Researcher: The target is a thiamine-binding protein domain-containing protein: MRLRVEFTTEPFDLDEAPPHALVAREVIEGAELDAVDVGPFGNTVEGGADSVLTAVDALLRKALDAGATRVSLQVNVIGEEEGG

The starting antibody Fv, with its heavy (H:) and light (L:) chains each numbered sequentially, is: VH: QVQLVQSGAEVKKPGASVKVSCKVSGYTSTTYPMHWVRQAPGKGLEWMGGFAYLAERAIYAQKFQGRVTMTEDTSTDTAYMELSSLRSEDTAVYYCATDVRVFHRVHGRTTYERSVVWGQGTTVTVSS VL: QSALTQPASVSGSPGQSITISCTGTSSDIGGYDYFSWYQQHPGKAPKLMIYDVSKRPSGVSNRFSGSKSGNTASLTISGLQAEDEADYYCSSYTWSGRWVFGTGTKVTVL

Structure prediction before any mutation:
């Protein structure tokens, strides 16, 4: 089973990257994932379910510990092969 | 594929408000932000703000803070931008735009493609 | 509100290569490699030519290429053609997702 997780940590709309955003970025860029996109509108990760869920657990713990007051996520099951 | 169709041209008097709509077709994801960008005659592109769908809130350019409201109606797949207290300097073409991102996985490799889709623009003229 | 700095105009003869620069501050760019370039013909909406510094969308000629060094992005148009005469805008995003456009460059084909 493969997953795509999209997430945002708050507060955002700041002049500088807050510590919780930097920590979340560090977690997902250091994880063994198939795809990572770090962006101003949120972050997206893809991979096998075990790897993605392990990364999500770490990002939640570390982002909240770093001062995030909200983490919003969406988890989707995605196909293994792209047809078309 | 995603297409954005905006409401028609408007003529307004100073002090009035305008509400421009942007209907999304082919929209299949909640992660695509909707931006509003305007362009005064002979001038450059000016970002007005955007709606961050996952966080469910708008971020406005400082210049428009207090005069602009950006909303979405998911039942009709339509985004709205309302600008109040209009003045002649607000005469411009108003665009909606969305940033579409797609990951493709082929042979165990993930590739990334990105597109920005623009509406056709809505001309707003503010004249006394 | 800040803007990325571009030259006001650039000109070239058909077949030549031209380059348009786009410079921002660290706060304008937010530590992302999300420089994009847009072509705009009169009366038309902007069209994405380059994203993520150097990638081309499907349907964009390989005559268009992008690069960056530090806080300066560059768009190069090789084999200049009459239809390349347009306004060109770069863009980036701040850390908070504020979309920052360049001041615009008018390209004239002589």
């Amino acid at each position: 089973m493969r997953l795509r997780v999209e997430f945002t940590t708050e507060p955002f709309d700041l002049d500088e990257a807050p510590p919780h955003a930097l920590v979340a970025r560090e977690v997902i860029e250091g994880a063994e994932l198939d795809a990572v996109d770090v962006g101003p509108f949120g972050n997206t990760v893809e991979g096998g379910a075990d790897s993605v869920l392990t990364a999500v657990d770490a990002l939640l713990r570390k982002a909240l510990d770093a001062g995030a007051t909200r983490v919003s996520l969406q988890v989707n099951v995605i196909g293994e092969e792209e047809g078309g | 594929q995603v297409q954005l169709v905006q409401s028609g041209a408007e003529v307004k008097k100073p002090g009035a408000s305008v509400k421009v709509s942007c209907k999304v077709s082919g929209y299949t994801s909640t992660t695509y932000p909707m931006h509003w960008v305007r362009q005064a005659p002979g001038k450059g592109l000016e970002w007005m703000g955007g709606f961050a769908y996952l966080a469910e809130r708008a971020i406005y350019a400082q210049k428009f803070q207090g005069r602009v409201t950006m909303t979405e109606d998911t039942s009709t797949d339509t985004a709205y931008m309302e600008l109040s207290s209009l003045r002649s300097e607000d005469t411009a073409v108003y665009y909606c735009a969305t940033d579409v991102r797609v990951f493709h996985r082929v042979h165990g490799r993930t590739t990334y493609e990105r597109s920005v889709v623009w509406g056709q623009g809505t001309t707003v003229t503010v004249s006394s | 509100q800040s803007a990325l700095t571009q030259p006001a105009s650039v000109s070239g003869s058909p077949g030549q290569s031209i380059t348009i620069s786009c410079t921002g501050t660290s706060s304008d760019i937010g530590g992302y490699d999300y420089f994009s370039w847009y072509q705009q013909h009169p009366g038309k909406a902007p069209k994405l030519m380059i994203y993520d510094v150097s990638k081309r969308p499907s349907g964009v000629s390989n005559r268009f290429s992008g690069s960056k060094s530090g806080n300066t992005a560059s768009l190069t148009i090789s084999g200049l053609q009459a239809e390349d005469e347009a306004d060109y805008y770069c863009s980036s995003y701040t850390w908070s997702g504020r979309w920052v456009f360049g001041t615009g460059t008018k390209v004239t084909v002589l």

Modeller: All structures and binding effects here are computed estimates that no experiment has tested.

Researcher: What does L:G97K do in the first round?

Modeller: Predicted binding is essentially unchanged, so the starting design remains the current lead. In CDR-L3, glycine only grazes target Pro40 and Phe41. Lysine reaches target Phe12 and hydrogen-bonds to the Pro40 backbone, but these contacts bring no clear gain.

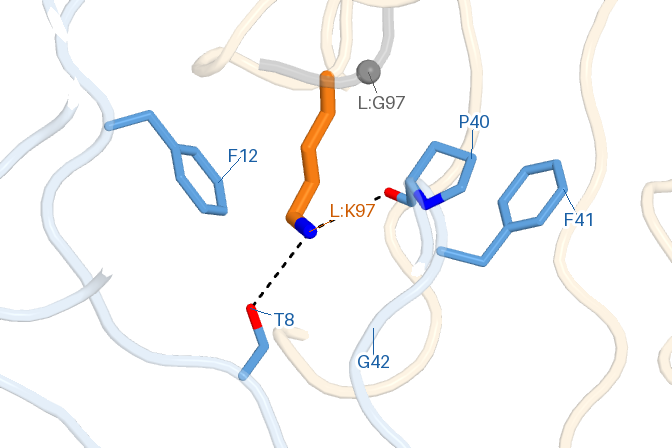
L:G97K near target Phe12, Pro40 and Phe41, with the old side chain gray, the new one orange and target residues blue. Here and below, any dashes link polar atoms that lie close in one sampled model; the discussion ignores those that don't recur across predictions.

Researcher: What about H:A55P, H:R57K and H:R105V together?

Modeller: The set is computed to be about neutral and is not kept. In CDR-H2, proline meets target Glu10 where alanine met Phe12, while lysine keeps arginine's Phe12 contact but loses its Glu10 salt bridge. In CDR-H3, valine lies against target Glu80 and Glu82, giving up a salt bridge to Asp34 but escaping the like charge of Arg2. These effects may cancel.

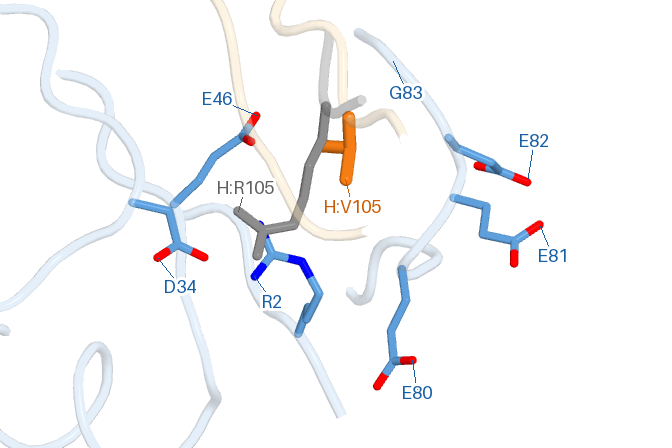
H:R105V with target Arg2, Asp34, Glu80 and Glu82.

Researcher: And H:L54F with L:Y93S and L:R98N?

Modeller: They are predicted to weaken binding and are dropped. Originally, H:Leu54 rests on target Glu6 and Phe7, L:Tyr93 touches Pro40, and L:Arg98 pairs with Asp13. The variant cannot be placed reliably, so its contacts offer no explanation.

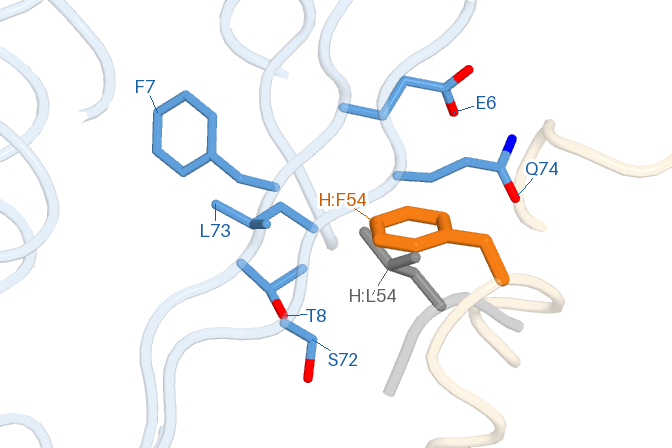
H:L54F with target Glu6, Phe7 and Ser72.

Researcher: How does H:Y112I fare?

Modeller: It is predicted to boost binding and becomes the current lead. This CDR-H3 tyrosine lies against target Asp37, whereas isoleucine touches Ala35 as well. Elsewhere, H:Tyr32 gains hydrogen bonds to target Asp37 and Thr44 and contact with Gly42. The smaller side chain may let the neighboring loop settle closer.

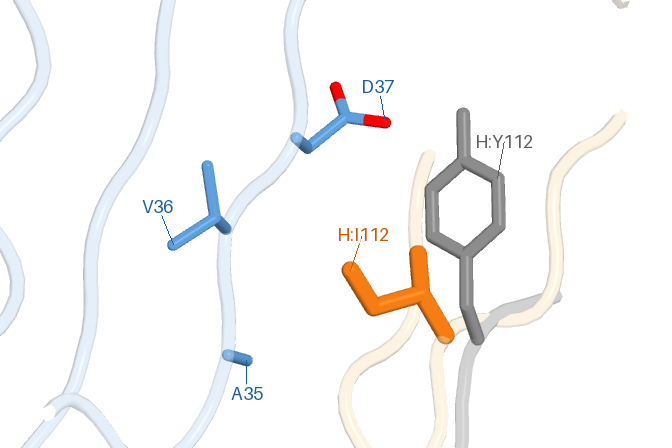
H:Y112I with target Ala35, Val36 and Asp37.

Researcher: What comes of H:T31N, H:Y32D and H:F103W?

Modeller: Predicted binding stays about level, and the current lead stands. In CDR-H1, asparagine trades threonine's side-chain hydrogen bond to target Glu6 for one to Thr44, while aspartate loses tyrosine's bonds to Asp37, Gly42 and Thr44. In CDR-H3, tryptophan covers target Arg4, Thr44 and Glu46 as phenylalanine does, exchanging Ala35 for Asp37. New hydrogen bonds from H:Thr30 and H:Thr110 may offset the losses.

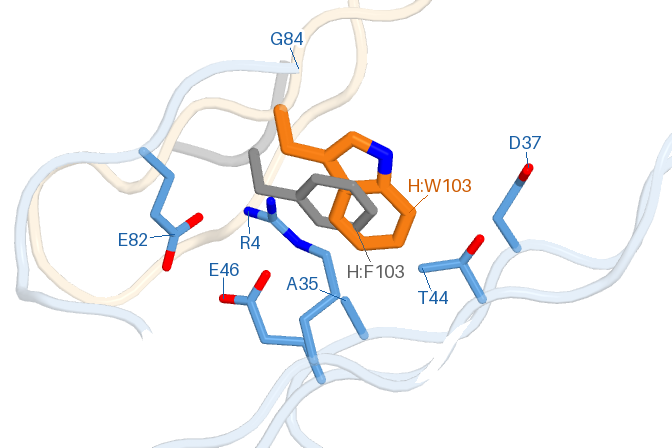
H:F103W with target Arg4, Asp37, Thr44 and Glu46.

Researcher: What happens with H:A52F and H:I112K?

Modeller: Predicted binding is improved, and both join the current lead. In CDR-H2, alanine scarcely reaches target Phe41, whereas phenylalanine sits against it. Lysine gives up isoleucine's contact with target Ala35 but forms a salt bridge with Asp37. Aromatic contact and charge pairing could both help, and this round cannot separate them.

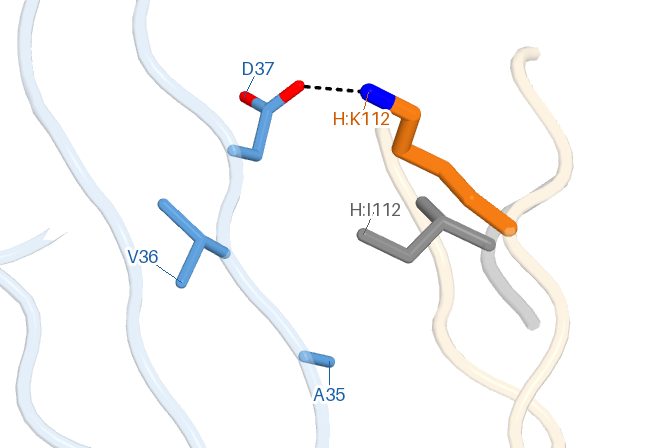
H:I112K with target Ala35, Val36 and Asp37.

Researcher: How about H:I59S with L:G31L?

Modeller: That pair is computed to be unfavorable and is left out. In CDR-H2, serine hydrogen-bonds to target Asp13 but loses isoleucine's contact with Phe12. In CDR-L1, glycine just skims target Arg25, and leucine finds no lasting partner. Uncovering the Phe12 ring may cost more than the new bond returns, and L:Ser96 also loses its bond to Asp13.

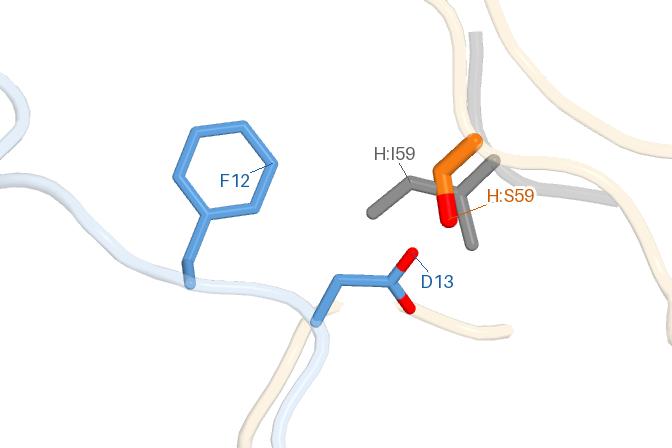
H:I59S with target Phe12 and Asp13.

Researcher: What do H:A55S and H:F103L do?

Modeller: They are predicted to diminish binding greatly, so neither stays. Serine only brushes target Phe12, where alanine makes steady contact. H:Phe103 spans target Ala35, Asp37, Thr44 and Glu46, but leucine retains just Glu46. H:Phe52 also parts from target Phe41. Poorer nonpolar coverage is a plausible cause, though either substitution could be responsible.

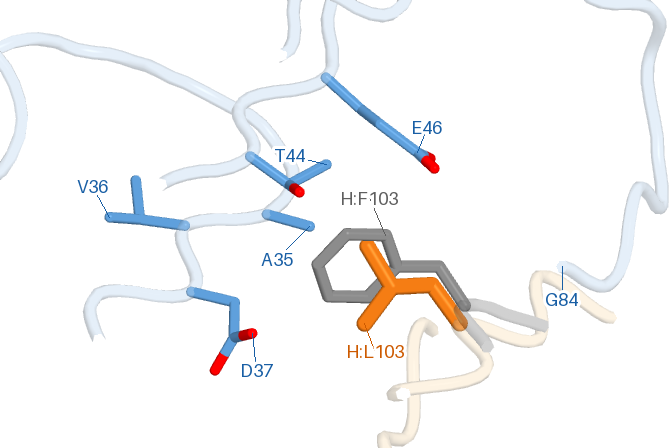
H:F103L with target Ala35, Asp37, Thr44 and Glu46.

Researcher: And H:R101D?

Modeller: Predicted binding is sharply reduced, and arginine stays. This CDR-H3 residue forms a salt bridge with target Asp37, while aspartate makes no stable contact. H:Phe103 also loses target Ala35 and Asp37. Reversing the charge probably replaces attraction with repulsion and unsettles the loop.

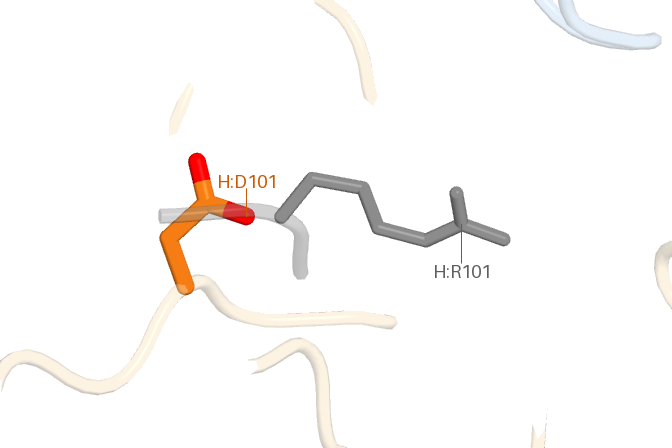
H:R101D, with the old binder laid onto the new pose and no target residue close enough to draw.

Researcher: What follows from H:A55E, L:Y93E and L:G97K?

Modeller: Together they are predicted to strengthen binding greatly, and all enter the current lead. H:Glu55 keeps alanine's contact with target Phe12, adds Glu10 and hydrogen-bonds to Thr8, perhaps thanks to its longer reach. L:Glu93 touches target Pro40 and Phe41 just as tyrosine does. L:Lys97 again reaches Phe12 and the Pro40 backbone, where glycine offers little. It is neutral alone in the starting design, so the gain may depend on its companions or the changed background.

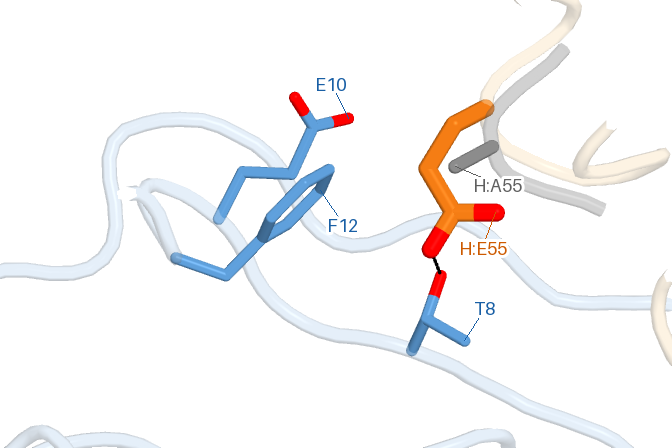
H:A55E with target Thr8, Glu10 and Phe12.

Researcher: What does H:F103S do?

Modeller: It is computed to be highly unfavorable and is discarded. Phenylalanine lies across target Ala35, Asp37, Thr44 and Glu46, while the serine variant has no dependable modeled arrangement. With nothing else changed, the loss traces to this position, presumably because a small polar group cannot cover that strand surface.

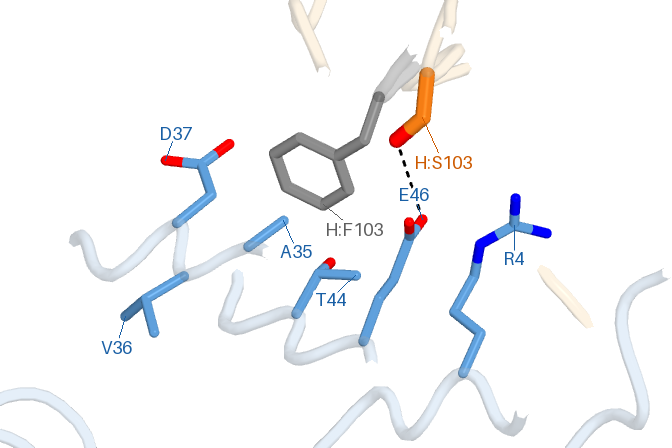
H:F103S with target Ala35, Asp37, Thr44 and Glu46.

Researcher: And H:F103M with H:R105K?

Modeller: Predicted binding is much reduced, so the current lead holds. Methionine keeps phenylalanine's contacts except target Asp37. Lysine loses arginine's salt bridge to target Asp34 and shifts to Glu82, yet stays near the positive Arg2. Losing the flat ring may hurt, as may keeping repulsion without the bridge.

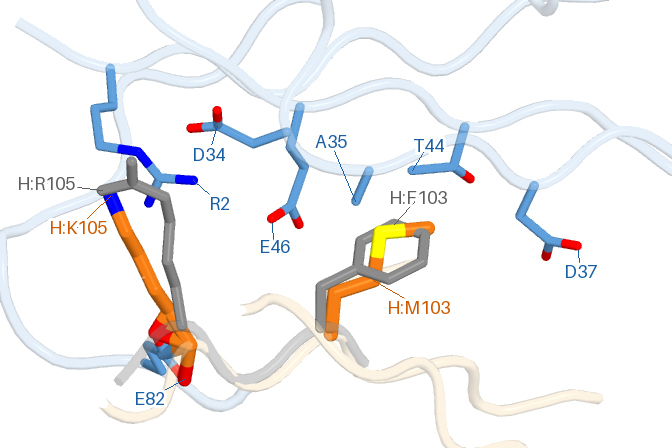
H:F103M and H:R105K with target Arg2, Asp34, Asp37, Thr44 and Glu82.

Researcher: What if H:R105K comes with H:L54R?

Modeller: This pair is predicted to weaken binding severely and is set aside. In the current lead, H:Leu54 nestles against target Phe7 and Ser72, and H:Arg105 pairs with Asp34. The variant's placement is too uncertain to describe. A charge may suit leucine's site poorly, but neither substitution is isolated.

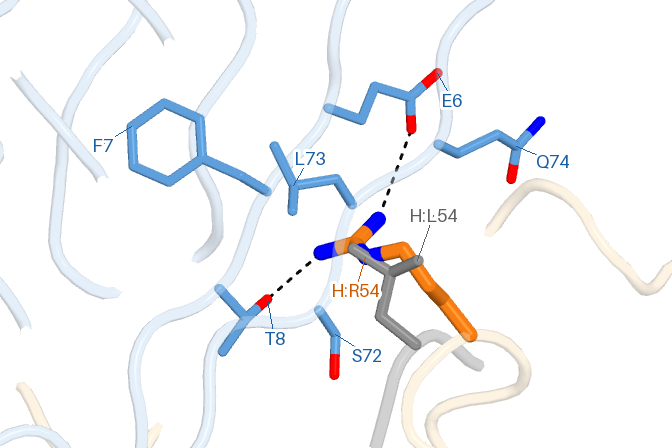
H:L54R with target Phe7, Thr8 and Ser72.

Researcher: How does H:T31S turn out?

Modeller: It is predicted to diminish binding, so threonine remains. Serine keeps the side-chain hydrogen bond to target Glu6 but loses the backbone bond there and the contact with Gln74. Bonds from H:Tyr32 to target Gly42 and from H:Arg101 to Arg4 also disappear. In this design, threonine's methyl group may help seat CDR-H1.

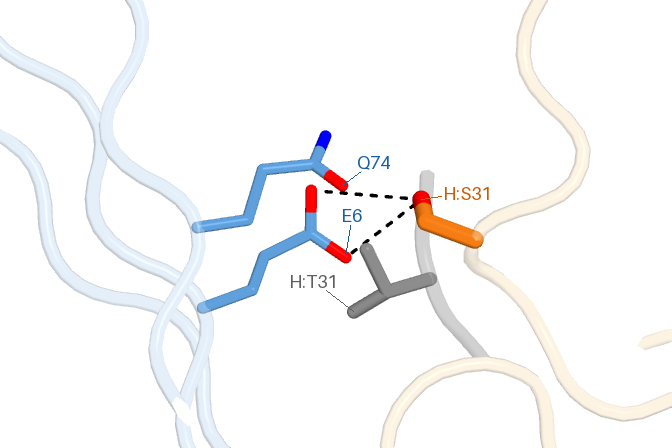
H:T31S with target Glu6 and Gln74.

Researcher: What about H:T31N with H:Y32K?

Modeller: Predicted binding is reduced, and neither is adopted. Asparagine retains only threonine's backbone bond to target Glu6. Lysine gains a salt bridge to target Asp37 but gives up tyrosine's contact with Phe41 and hydrogen bonds to Gly42, Asn43 and Thr44. The bridge may not repay those losses, although replacing both residues is tolerated in the fifth round, in a different combination.

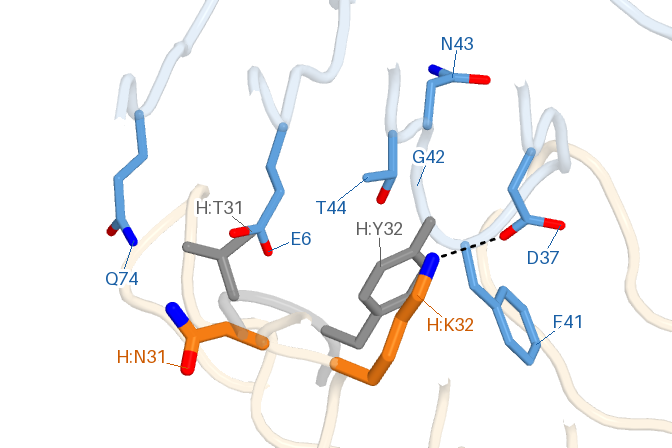
H:Y32K and H:T31N with target Glu6, Asp37, Phe41, Thr44 and Gln74.

Researcher: And H:R57K, H:F103S and H:T110H?

Modeller: The combination is computed to be strongly unfavorable and goes no further. Beforehand, H:Arg57 pairs with target Glu10, H:Phe103 covers the patch around Thr44, and H:Thr110 hardly reaches Asp34 and Ala35. No trustworthy complex emerges for the variant. Given its effect alone, H:F103S could be enough to explain this.

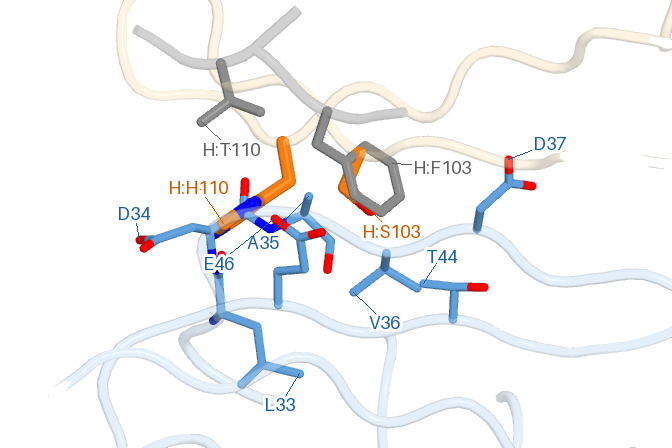
H:F103S and H:T110H, with the variant laid onto the earlier design's pose, beside target Asp34, Ala35, Asp37 and Thr44.

Researcher: What do H:F103S, H:R105P and L:R98K give?

Modeller: They are predicted to diminish binding steeply and are not retained. Serine and proline make no lasting contact, forfeiting phenylalanine's patch and arginine's salt bridge to target Asp34. L:Lys98, like the arginine it replaces, merely grazes target Phe41. A new salt bridge from H:Lys112 to target Glu46 apparently cannot compensate.

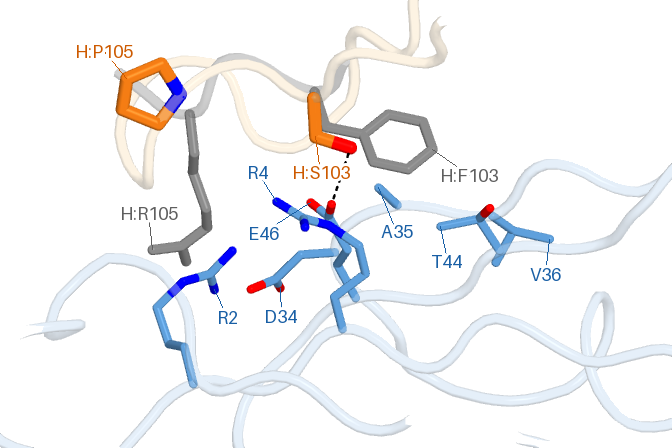
H:F103S and H:R105P with target Arg2, Asp34, Ala35, Thr44 and Glu46.

Researcher: Which design is best overall?

Modeller: The current lead from the tenth round, whose predicted binding is greatly improved over the start, with a confidently modeled interface. It carries H:A52F, H:A55E, H:Y112K (by way of isoleucine), L:Y93E and L:G97K: VH: QVQLVQSGAEVKKPGASVKVSCKVSGYTSTTYPMHWVRQAPGKGLEWMGGFFYLEERAIYAQKFQGRVTMTEDTSTDTAYMELSSLRSEDTAVYYCATDVRVFHRVHGRTTKERSVVWGQGTTVTVSS VL: QSALTQPASVSGSPGQSITISCTGTSSDIGGYDYFSWYQQHPGKAPKLMIYDVSKRPSGVSNRFSGSKSGNTASLTISGLQAEDEADYYCSSETWSKRWVFGTGTKVTVL

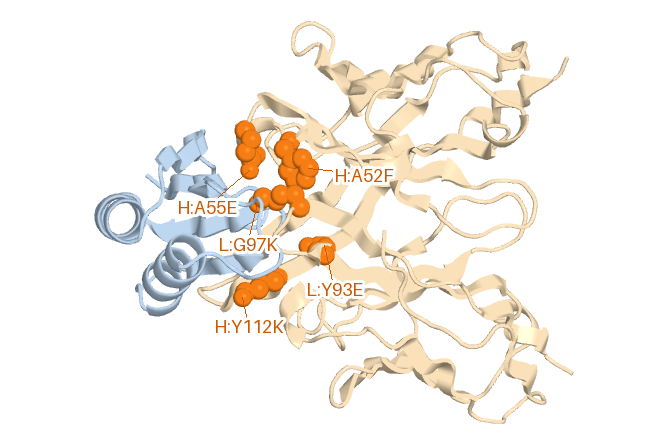
The whole final complex, with the target pale blue, the binder pale orange and side chains that differ from the start as orange spheres.

Researcher: What does this target want from a binder?

Modeller: The predictions favor an aromatic ring at H:103 across target Ala35, Asp37, Thr44 and Glu46, arginine at H:101 to pair with Asp37, and threonine at H:31 against Glu6 and Gln74. Single substitutions support each. At H:112 they favor isoleucine over tyrosine, then lysine in company with H:Phe52, although that lysine ends up bonding to the target Val36 backbone rather than Asp37.

With less certainty, since the evidence comes from contacts and combined substitutions, they favor surrounding target Phe41 with aromatics such as H:Tyr32, H:Phe52 and L:Trp99, and keeping nonpolar H:Leu54 and H:Ile59 against target Phe7 and Phe12. The long polar side chains H:Glu55, L:Glu93 and L:Lys97 are favored as a set around target Thr8, Phe12 and Pro40.

They argue against aspartate at H:101, serine at H:103 or H:31, and giving up a broad, close contact for a lone hydrogen bond or salt bridge.